# An antibody Fv against ribosomal protein uS8

Let's begin with the surface our binder covers on uS8, a small ribosomal subunit protein from Brucella canis. It takes in the end of a helix, neighbouring strands and several loops, with charged and nonpolar side chains side by side.

Here is the target: MSVSDPLGDMLTRIRNAVGRKKTKVSTPASKLRARVLDVLQAEGYIRGYTQSEFENGKAEIEIELKYYEGVPVIREITRVSKPGRRVYVSVKSIPQVANGLGISILSTPKGVMADHEAREQNVGGELLCRIF

And here is the starting Fv: VH: QVQLQQSGPRLVRPSQTLSLTCAISGDSISNGEYTWSWIRQSPSRGLEWLGRTKIYRSQINDYAVSVKSRITVNPDTSRNQFTLQLNSVTPEDTALYYCARAPFIPPYYGFSFEYWGQGTLVTVSS VL: QSALTQPASVSGSPGQSITISCTGTSSDVGFGYAVSWYQQHPDKAPKVLLYEVHKSPSGVSSRFSGSKSGNTASLTISGLQAEDQADYHCSSFASNRGVVFGGGTKLTVL

Here is the predicted structure of the unmutated complex.
């Protein structure tokens, strides 16, 4: 169960938090979540994140959300590939987001990266999410 | 009030490394809301953005294609400054060099250099 | 060679309005809202006049206004004054994650 699209859960938490104008939001830690957050930070969509471990052994990520002139920097964030329906693209079929104003994030053999980086490295992969 | 103060040598020989420093007051190099850039100006090319660094927890750099094989921009959190290193210089690298701060936001918002250093004229000559 | 095209020079008399163009491509000026304008007096660092095409920082005169249509951005200076004699630069964020500048425009106040 699955409830367990862990990446999708994180993206939903981010979406809900920016809608409520929160400065931060928490999610369970995982490598994939952290790698997606690294891309979001590198592209200027979040301020960053910290990972901490609690006494019960659980590890959590706290995400610092970003606003510019009072408006959330993330306008839309959408899960694309899901556990029940994976989406893979070749480098030539990587879609544009918002006519090039947004990004997609891919899982590729060379790592998790934004669409422009995947094109530069000439790799395709699993289309994880898109942001605008 | 944010101020950017530049320092570094004004004469560099061909094939050596050009190195400049930009010291920040009134803000922190670790402020995740901003990026920190080097820009140069010459009569033949006008203003030319060279690259930037941004830091929140880790350093992230973007460099102009024209120089990315030779450039490094390094933040120094302990001294609240950042440096430019440009390797293997030629006389074509002679220019007035500036450091500057800009908001770190996605491209479709504005991207403006709000604060500039005073400029450092670097001559590359034998 | 700059990625953005500006006229090399423009001139006007005090009190007139002048317009400086900045033409790029759909990959930069046409890419979004990331066009800025800078004023540079001799021996001084550039100073931002406008950002996000038409927005003014605090302390910048409303005589400076901006617009964009397609791949061309424009800076208009109304009520021209002697102090406006300077170089003017446009910039844009580009889809390759770089920043591009125009070649600059020298404004002469007659």
């Amino acid at each position: 169960m699955s409830v367990s699209d862990p990446l999708g859960d994180m993206l939903t938490r981010i979406r809900n938090a920016v809608g409520r104008k929160k400065t931060k939001v928490s999610t369970p830690a995982s490598k994939l979540r952290a790698r997606v957050l690294d891309v979001l930070q590198a592209e200027g969509y979040i301020r960053g994140y910290t990972q901490s471990e609690f006494e019960n052994g659980k590890a959590e990520i706290e995400i610092e959300l970003k606003y510019y002139e009072g408006v959330p920097v993330i306008r839309e964030i959408t899960r694309v590939s899901k556990p029940g329906r994976r989406v893979y693209v070749s480098v030539k079929s990587i879609p544009q987001v918002a006519n090039g104003l947004g990004i997609s994030i891919l899982s590729t053999p060379k790592g998790v990266m934004a669409d422009h980086e995947a094109r530069e490295q000439n790799v395709g992969g699993e289309l994880l999410c898109r942001i605008f | 009030q944010v101020q950017l103060q530049q320092s570094g040598p004004r004469l560099v020989r061909p094939s050596q490394t050009l190195s400049l420093t930009c010291a920040i007051s009134g803000d922190s190099i670790s402020n995740g809301e901003y990026t920190w850039s080097w820009i140069r100006q010459s009569p033949s090319r006008g203003l030319e953005w060279l690259g930037r660094t941004k830091i929140y927890r880790s350093q992230i750099n973007d460099y102009a294609v024209s120089v990315k094989s030779r450039i490094t921009v390094n933040p120094d959190t302990s001294r609240n400054q950042f440096t430019l290193q440009l390797n293997s210089v030629t006389p074509e690298d002679t220019a007035l060099y500036y450091c500057a701060r800009a908001p770190f936001i996605p491209p479709y918002y504005g991207f403006s250099f709000e604060y500039w250093g005073q400029g450092t004229l670097v001559t590359v000559s034998s | 060679q700059s990625a953005l095209t500006q006229p090399a020079s423009v001139s006007g008399s005090p009190g007139q309005s002048i317009t400086i163009s900045c033409t790029g491509t759909s990959s930069d000026v046409g890419f979004g809202y990331a066009v800025s304008w800078y004023q540079q007096h001799p021996d001084k660092a550039p100073k931002v006049l406008l950002y996000e095409v038409h927005k003014s920082p605090s302390g910048v005169s409303s005589r400076f206004s901006g617009s964009k249509s397609g791949n061309t951005a424009s800076l208009t200076i109304s009520g021209l004054q002697a102090e406006d004699q300077a170089d003017y630069h446009c910039s844009s964020f580009a889809s390759n994650r770089g920043v591009v500048f125009g070649g600059g425009t020298k404004l002469t106040v007659l």

All the structures and binding outcomes we discuss are computed, and none is measured. H: and L: mark the binder's heavy and light chains, target residues have no prefix, and numbering runs sequentially along each chain. Each variant is built on the best design so far, our working design.

## The helix end and its neighbours

We start with H:E33D and L:R97G. In CDR-H1, H:E33 lies against R47 and forms a salt bridge with it. In CDR-L3, L:R97 pairs with E43 while touching and hydrogen-bonding to H116. Following these replacements, predicted binding is reduced. The aspartate bridges to R47 and K66 but loses the packing, the glycine makes no lasting contact, and the binder shifts position. Either shortened side chain could be responsible.

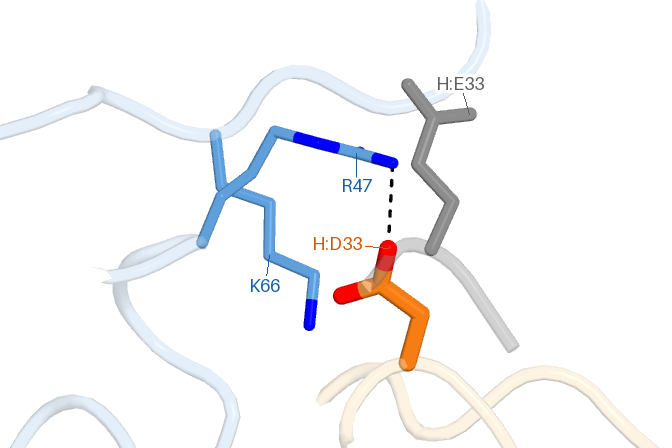
H:E33D near R47 and K66, with the old side chain gray, the new one orange and target residues blue. Dashes in these pictures mark polar contacts in a single prediction; the text follows the consensus of the predictions, so the two can differ.

Next is H:Y56L in CDR-H2, where the tyrosine only grazes Q41, R47 and Y49. This binder is predicted to match the working design. Leucine settles against Q41 and A42, but hydrogen bonds from H:K54 to the A42 backbone and from L:R97 to H116 disappear. Perhaps these changes cancel, and the variant is set aside.

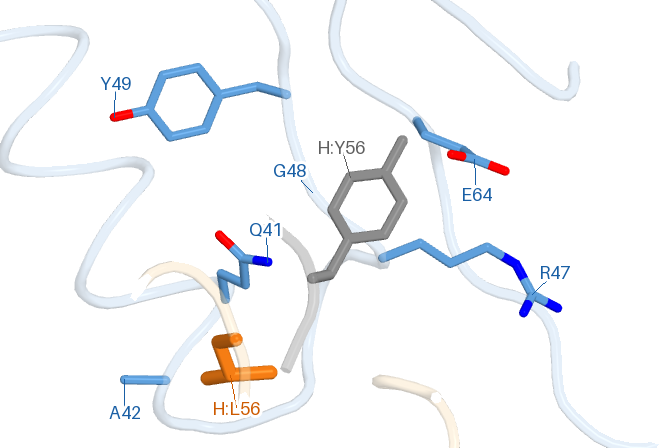
H:Y56L near Q41, A42, R47 and Y49.

Now take H:R57H with L:R97N. H:R57, in CDR-H2, rests on Y49 and hydrogen-bonds to its backbone, while L:R97 holds E43 and H116. The computed outcome is a binder likely looser than the working design. Histidine keeps only the backbone bond, and asparagine finds no steady partner. The missing E43 salt bridge is a plausible cause, though it isn't isolated.

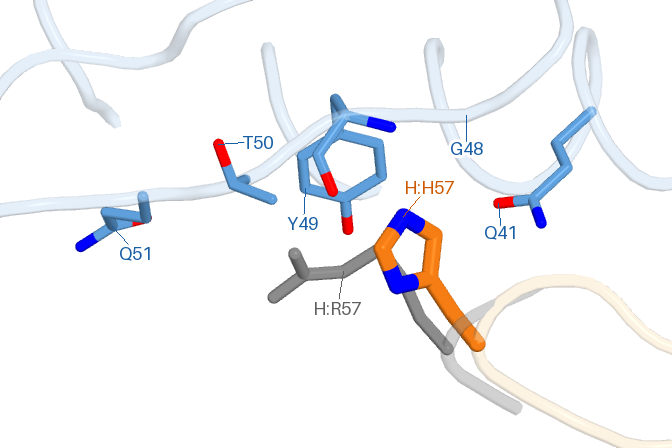
H:R57H near Q41 and Y49.

H:Y56L returns, together with H:I105L in CDR-H3. The tyrosine skims Q41, R47 and Y49, and the isoleucine sits against Y68. Following this pair, predicted binding is greatly enhanced, and both enter the working design. H:L56 touches Q41, and H:L105 still touches Y68. Since H:Y56L alone is neutral, H:I105L seems to matter, by itself or in combination. Moving the side chain's branch point may improve the fit against the ring, but the contacts don't explain so large a gain.

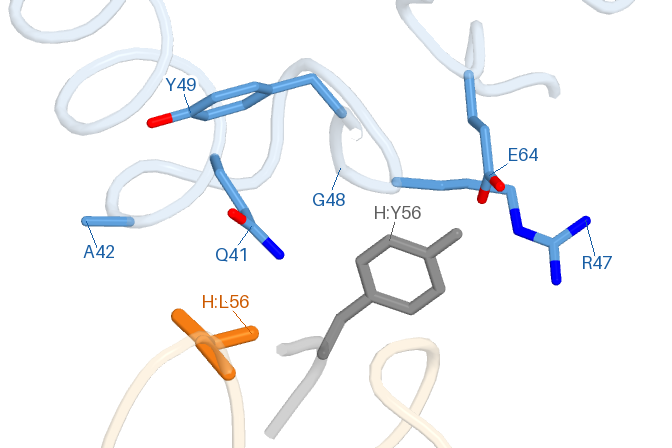
H:Y56L among Q41, A42, R47 and Y49.

Consider H:R57S with H:F104N. The arginine now pairs with D38 and leans on Y49. In CDR-H3, H:F104 covers A42, E43 and G44, and its backbone hydrogen-bonds to K66. This binder is predicted to underperform the working design. Serine lets go of the target, and asparagine keeps just the backbone bond. A small polar group probably covers the helix end less well than a ring does, although both replacements remove contacts.

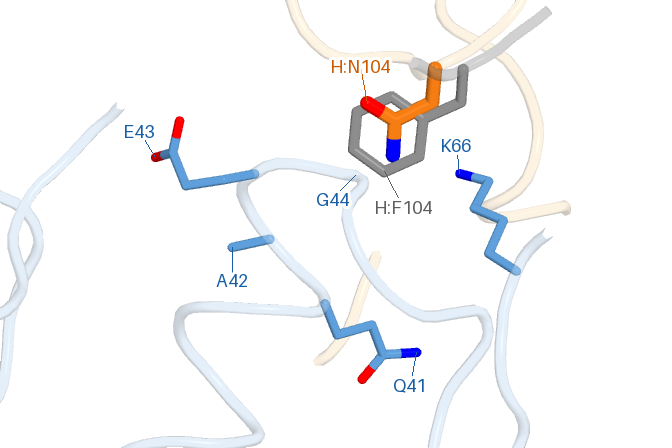
H:F104N near A42, E43, G44 and K66.

## From Y68 across to L101

We move to the light-chain framework for L:Y51K, where tyrosine touches and hydrogen-bonds to E69. The computed outcome is binding likely on par with the working design, so tyrosine stays. Lysine engages Y68 and makes a salt bridge with E69, but L:K55 loses its own bridge to that glutamate. We seem to have traded one ion pair for another.

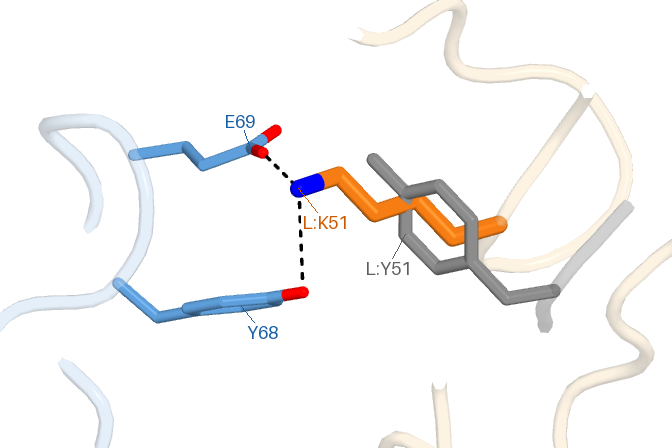
L:Y51K beside Y68 and E69.

What about H:Y108R in CDR-H3? The tyrosine hydrogen-bonds to R75 and lies against R75, L101 and F132. Following this replacement, modelled binding is enhanced, and we carry it forward. Arginine keeps all three packing partners and hydrogen-bonds to the V73 backbone. Its long stem presumably stands in for the ring, while the new bond may help offset having a positive charge close to R75.

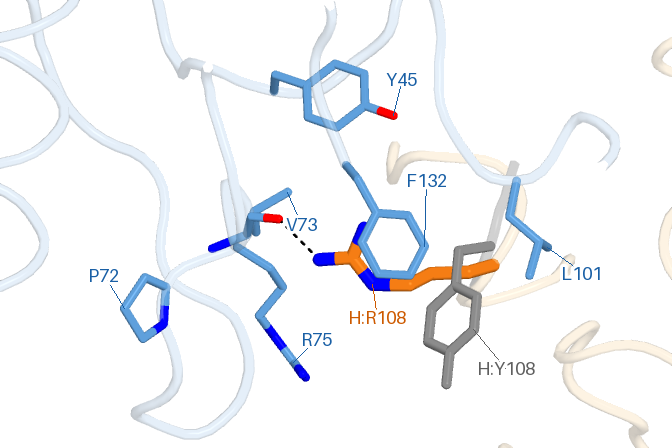
H:Y108R among V73, R75, L101 and F132.

Then comes L:G98K in CDR-L3, where glycine has no stable contact with the target. This binder is predicted to outbind the working design slightly, and the lysine is kept. It makes no stable contact either. Elsewhere, L:Y33 gains a hydrogen bond to the N99 backbone, and H:Y109 takes over the V73 backbone bond from H:R108. The effect may be indirect, as the contacts offer no clear explanation.

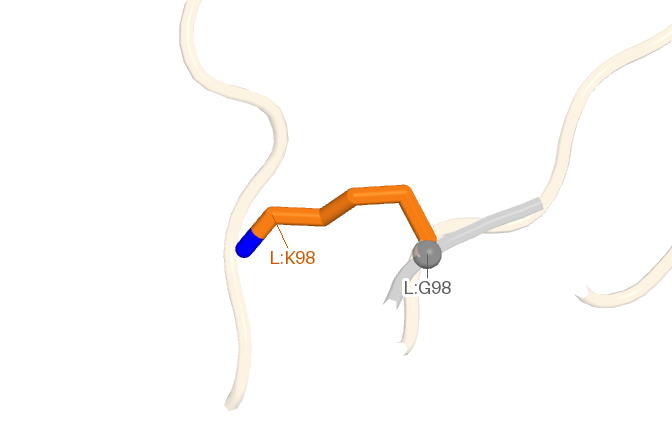
L:G98K, with no target residue close enough to be drawn.

Back in CDR-H3, H:Y109Q replaces a tyrosine that rests on Y68 and V73 and hydrogen-bonds to R75 and the V73 backbone. The prediction puts it about level with the working design, and it isn't kept. Glutamine only brushes Y68 and V73, but H:R108 regains its V73 bond and L:S26 bonds to N99. Those gains may compensate for the ring.

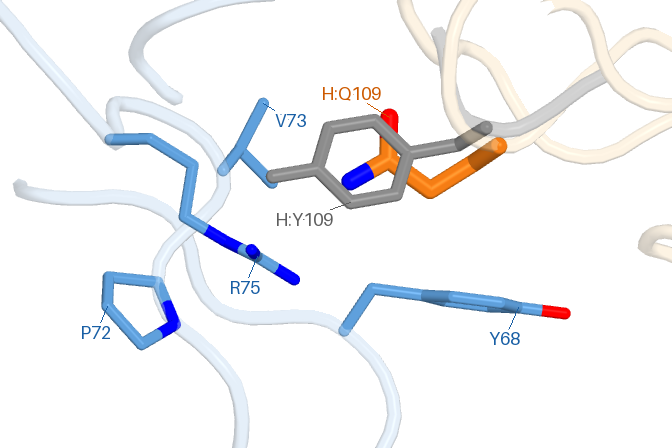
H:Y109Q near Y68, V73 and R75.

In CDR-L1, L:F31L replaces a phenylalanine spread across A98, N99 and L101. Following this change, predicted binding is reduced. Leucine reaches only L101. Being nonpolar is apparently not enough here, and this target loop seems to suit the broader face of a ring.

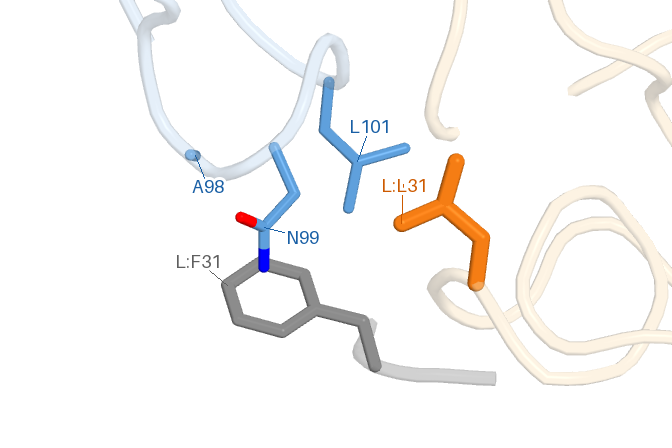
L:F31L beside A98, N99 and L101.

## The charged flanks and CDR-H3

Now we pair H:R57M with L:R97T. H:R57 bridges to D38 and holds Y49 through packing and a backbone hydrogen bond, while L:R97 bridges to E43 and touches H116. This binder is predicted to fall far below the working design. Methionine hardly reaches Q41 and Y49, and threonine has no lasting contact. Losing two salt bridges together is a likely reason, but their shares need not be equal.

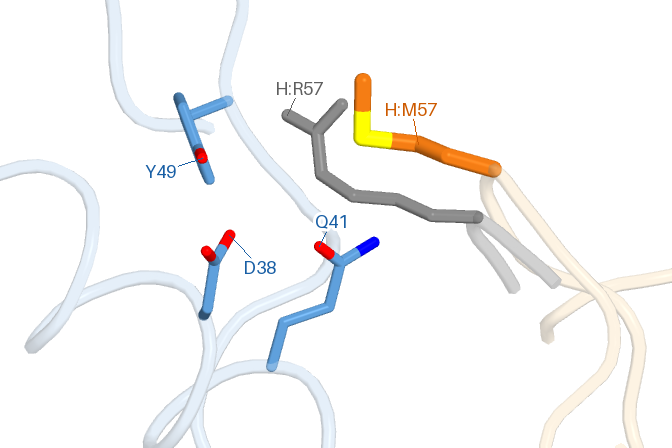
H:R57M near D38, Q41 and Y49.

Our next variant combines H:R57S and H:Y109F. The arginine holds D38 and Y49 as before, and the tyrosine lies on Y68 and V73, bonding to R75 and the V73 backbone. The computed outcome is a binder likely a little tighter, and both replacements join the working design. Serine has no steady partner. Phenylalanine keeps the packing without the hydrogen bonds, and H:R108 now bonds to the backbones of P72 and V73. Removing the hydroxyl may free that backbone for arginine, though we can't credit either replacement alone. The contacts of H:R57 appear dispensable in this setting.

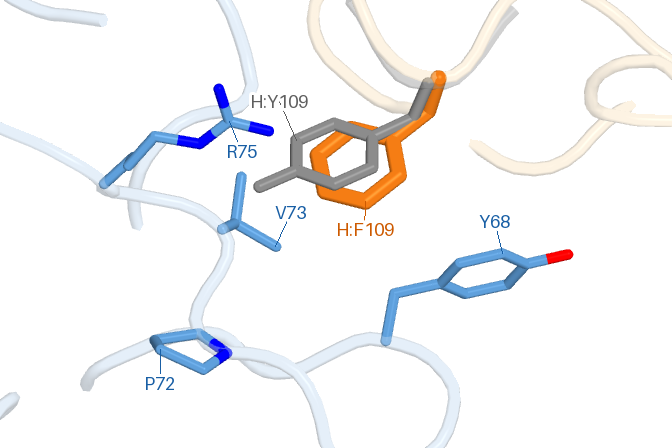
H:Y109F near Y68, P72, V73 and R75.

H:E33D and L:R97G come up again on this newer background. H:E33 still lies against R47 in a salt bridge, and L:R97 still holds E43 and H116. Following the pair, predicted binding is sharply reduced. Aspartate keeps the bridge without the packing, glycine contacts nothing steadily, and H:R108 slips off L101. The larger local loss is at L:R97, which makes it our leading suspect.

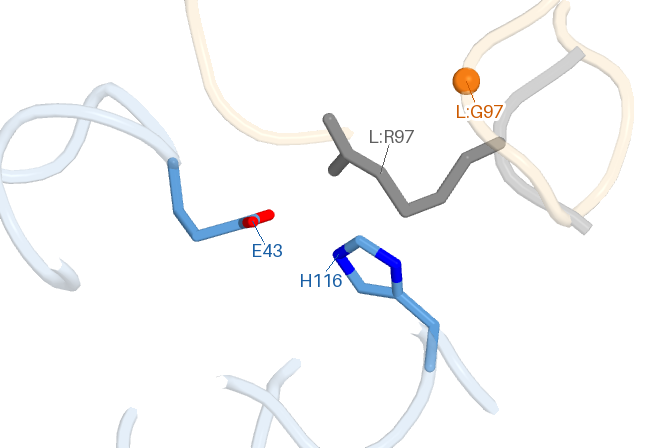
L:R97G near E43 and H116.

Now put H:F104N together with L:R97G. The phenylalanine covers A42 and G44 with its backbone bonded to K66, and the arginine engages E43 and H116. This binder is expected to underperform the working design. Asparagine keeps the K66 bond and adds one to the Q41 backbone, but the ring's packing and all the arginine's contacts are gone. New polar contacts, including an H:E33 bridge to K66, apparently fail to make up the difference.

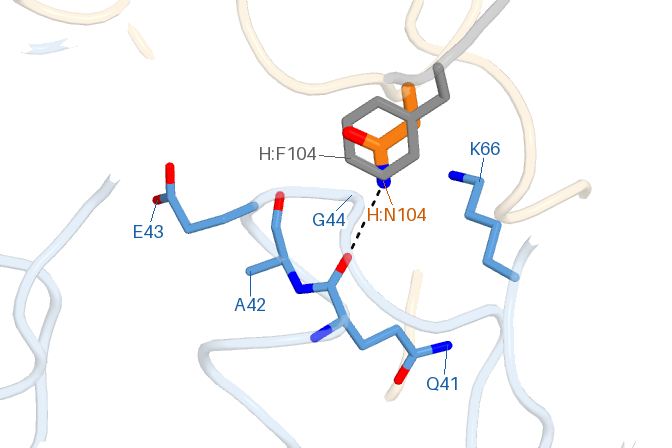
H:F104N among Q41, A42, G44 and K66.

## The whole interface

The best design overall carries H:Y56L, H:R57S, H:I105L, H:Y108R, H:Y109F and L:G98K. It is predicted to bind far better than the start, and its interface is modelled with confidence.

Here is its sequence: VH: QVQLQQSGPRLVRPSQTLSLTCAISGDSISNGEYTWSWIRQSPSRGLEWLGRTKILSSQINDYAVSVKSRITVNPDTSRNQFTLQLNSVTPEDTALYYCARAPFLPPRFGFSFEYWGQGTLVTVSS VL: QSALTQPASVSGSPGQSITISCTGTSSDVGFGYAVSWYQQHPDKAPKVLLYEVHKSPSGVSSRFSGSKSGNTASLTISGLQAEDQADYHCSSFASNRKVVFGGGTKLTVL

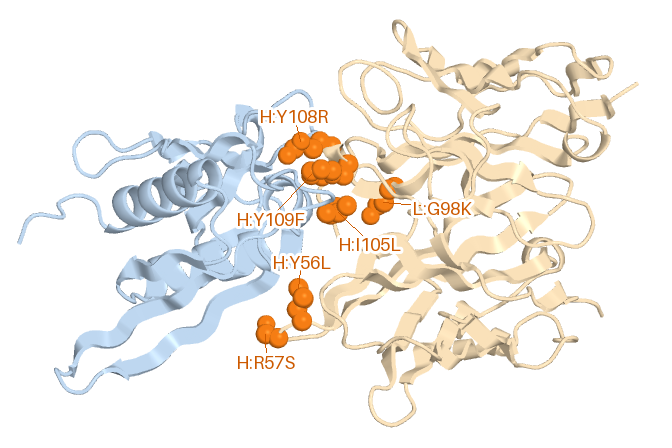
The final complex, with the target pale blue, the binder pale orange and side chains that differ from the start as orange spheres.

So what does this target want? In CDR-H3, the predictions favor nonpolar cover: H:F104 over A42 and G44, H:P106 against Y45 and V73, and H:L105 and H:F109 against Y68. The largest gain comes with H:L105 and H:L56 together, whereas position H:109 also tolerates glutamine. At H:108 they favor arginine, which can lie along L101 and F132 while donating hydrogen bonds to the target backbone. At L:31 they favor an aromatic ring spanning A98, N99 and L101.

Around that core, the favored design keeps complementary charges: H:E33 with R47, H:K68 with E120, L:K55 with E69, and L:R97 with E43. Lysine at L:98 helps slightly, another lysine at E69 adds nothing evident, and H:57 can be small.

The predictions argue against leucine at L:31 and, less directly, against asparagine at H:104, aspartate at H:33 or a short neutral residue at L:97, since those three appear only in pairs. The most consistent warning concerns L:R97: every variant that gives up this long, positive side chain is predicted to bind more weakly.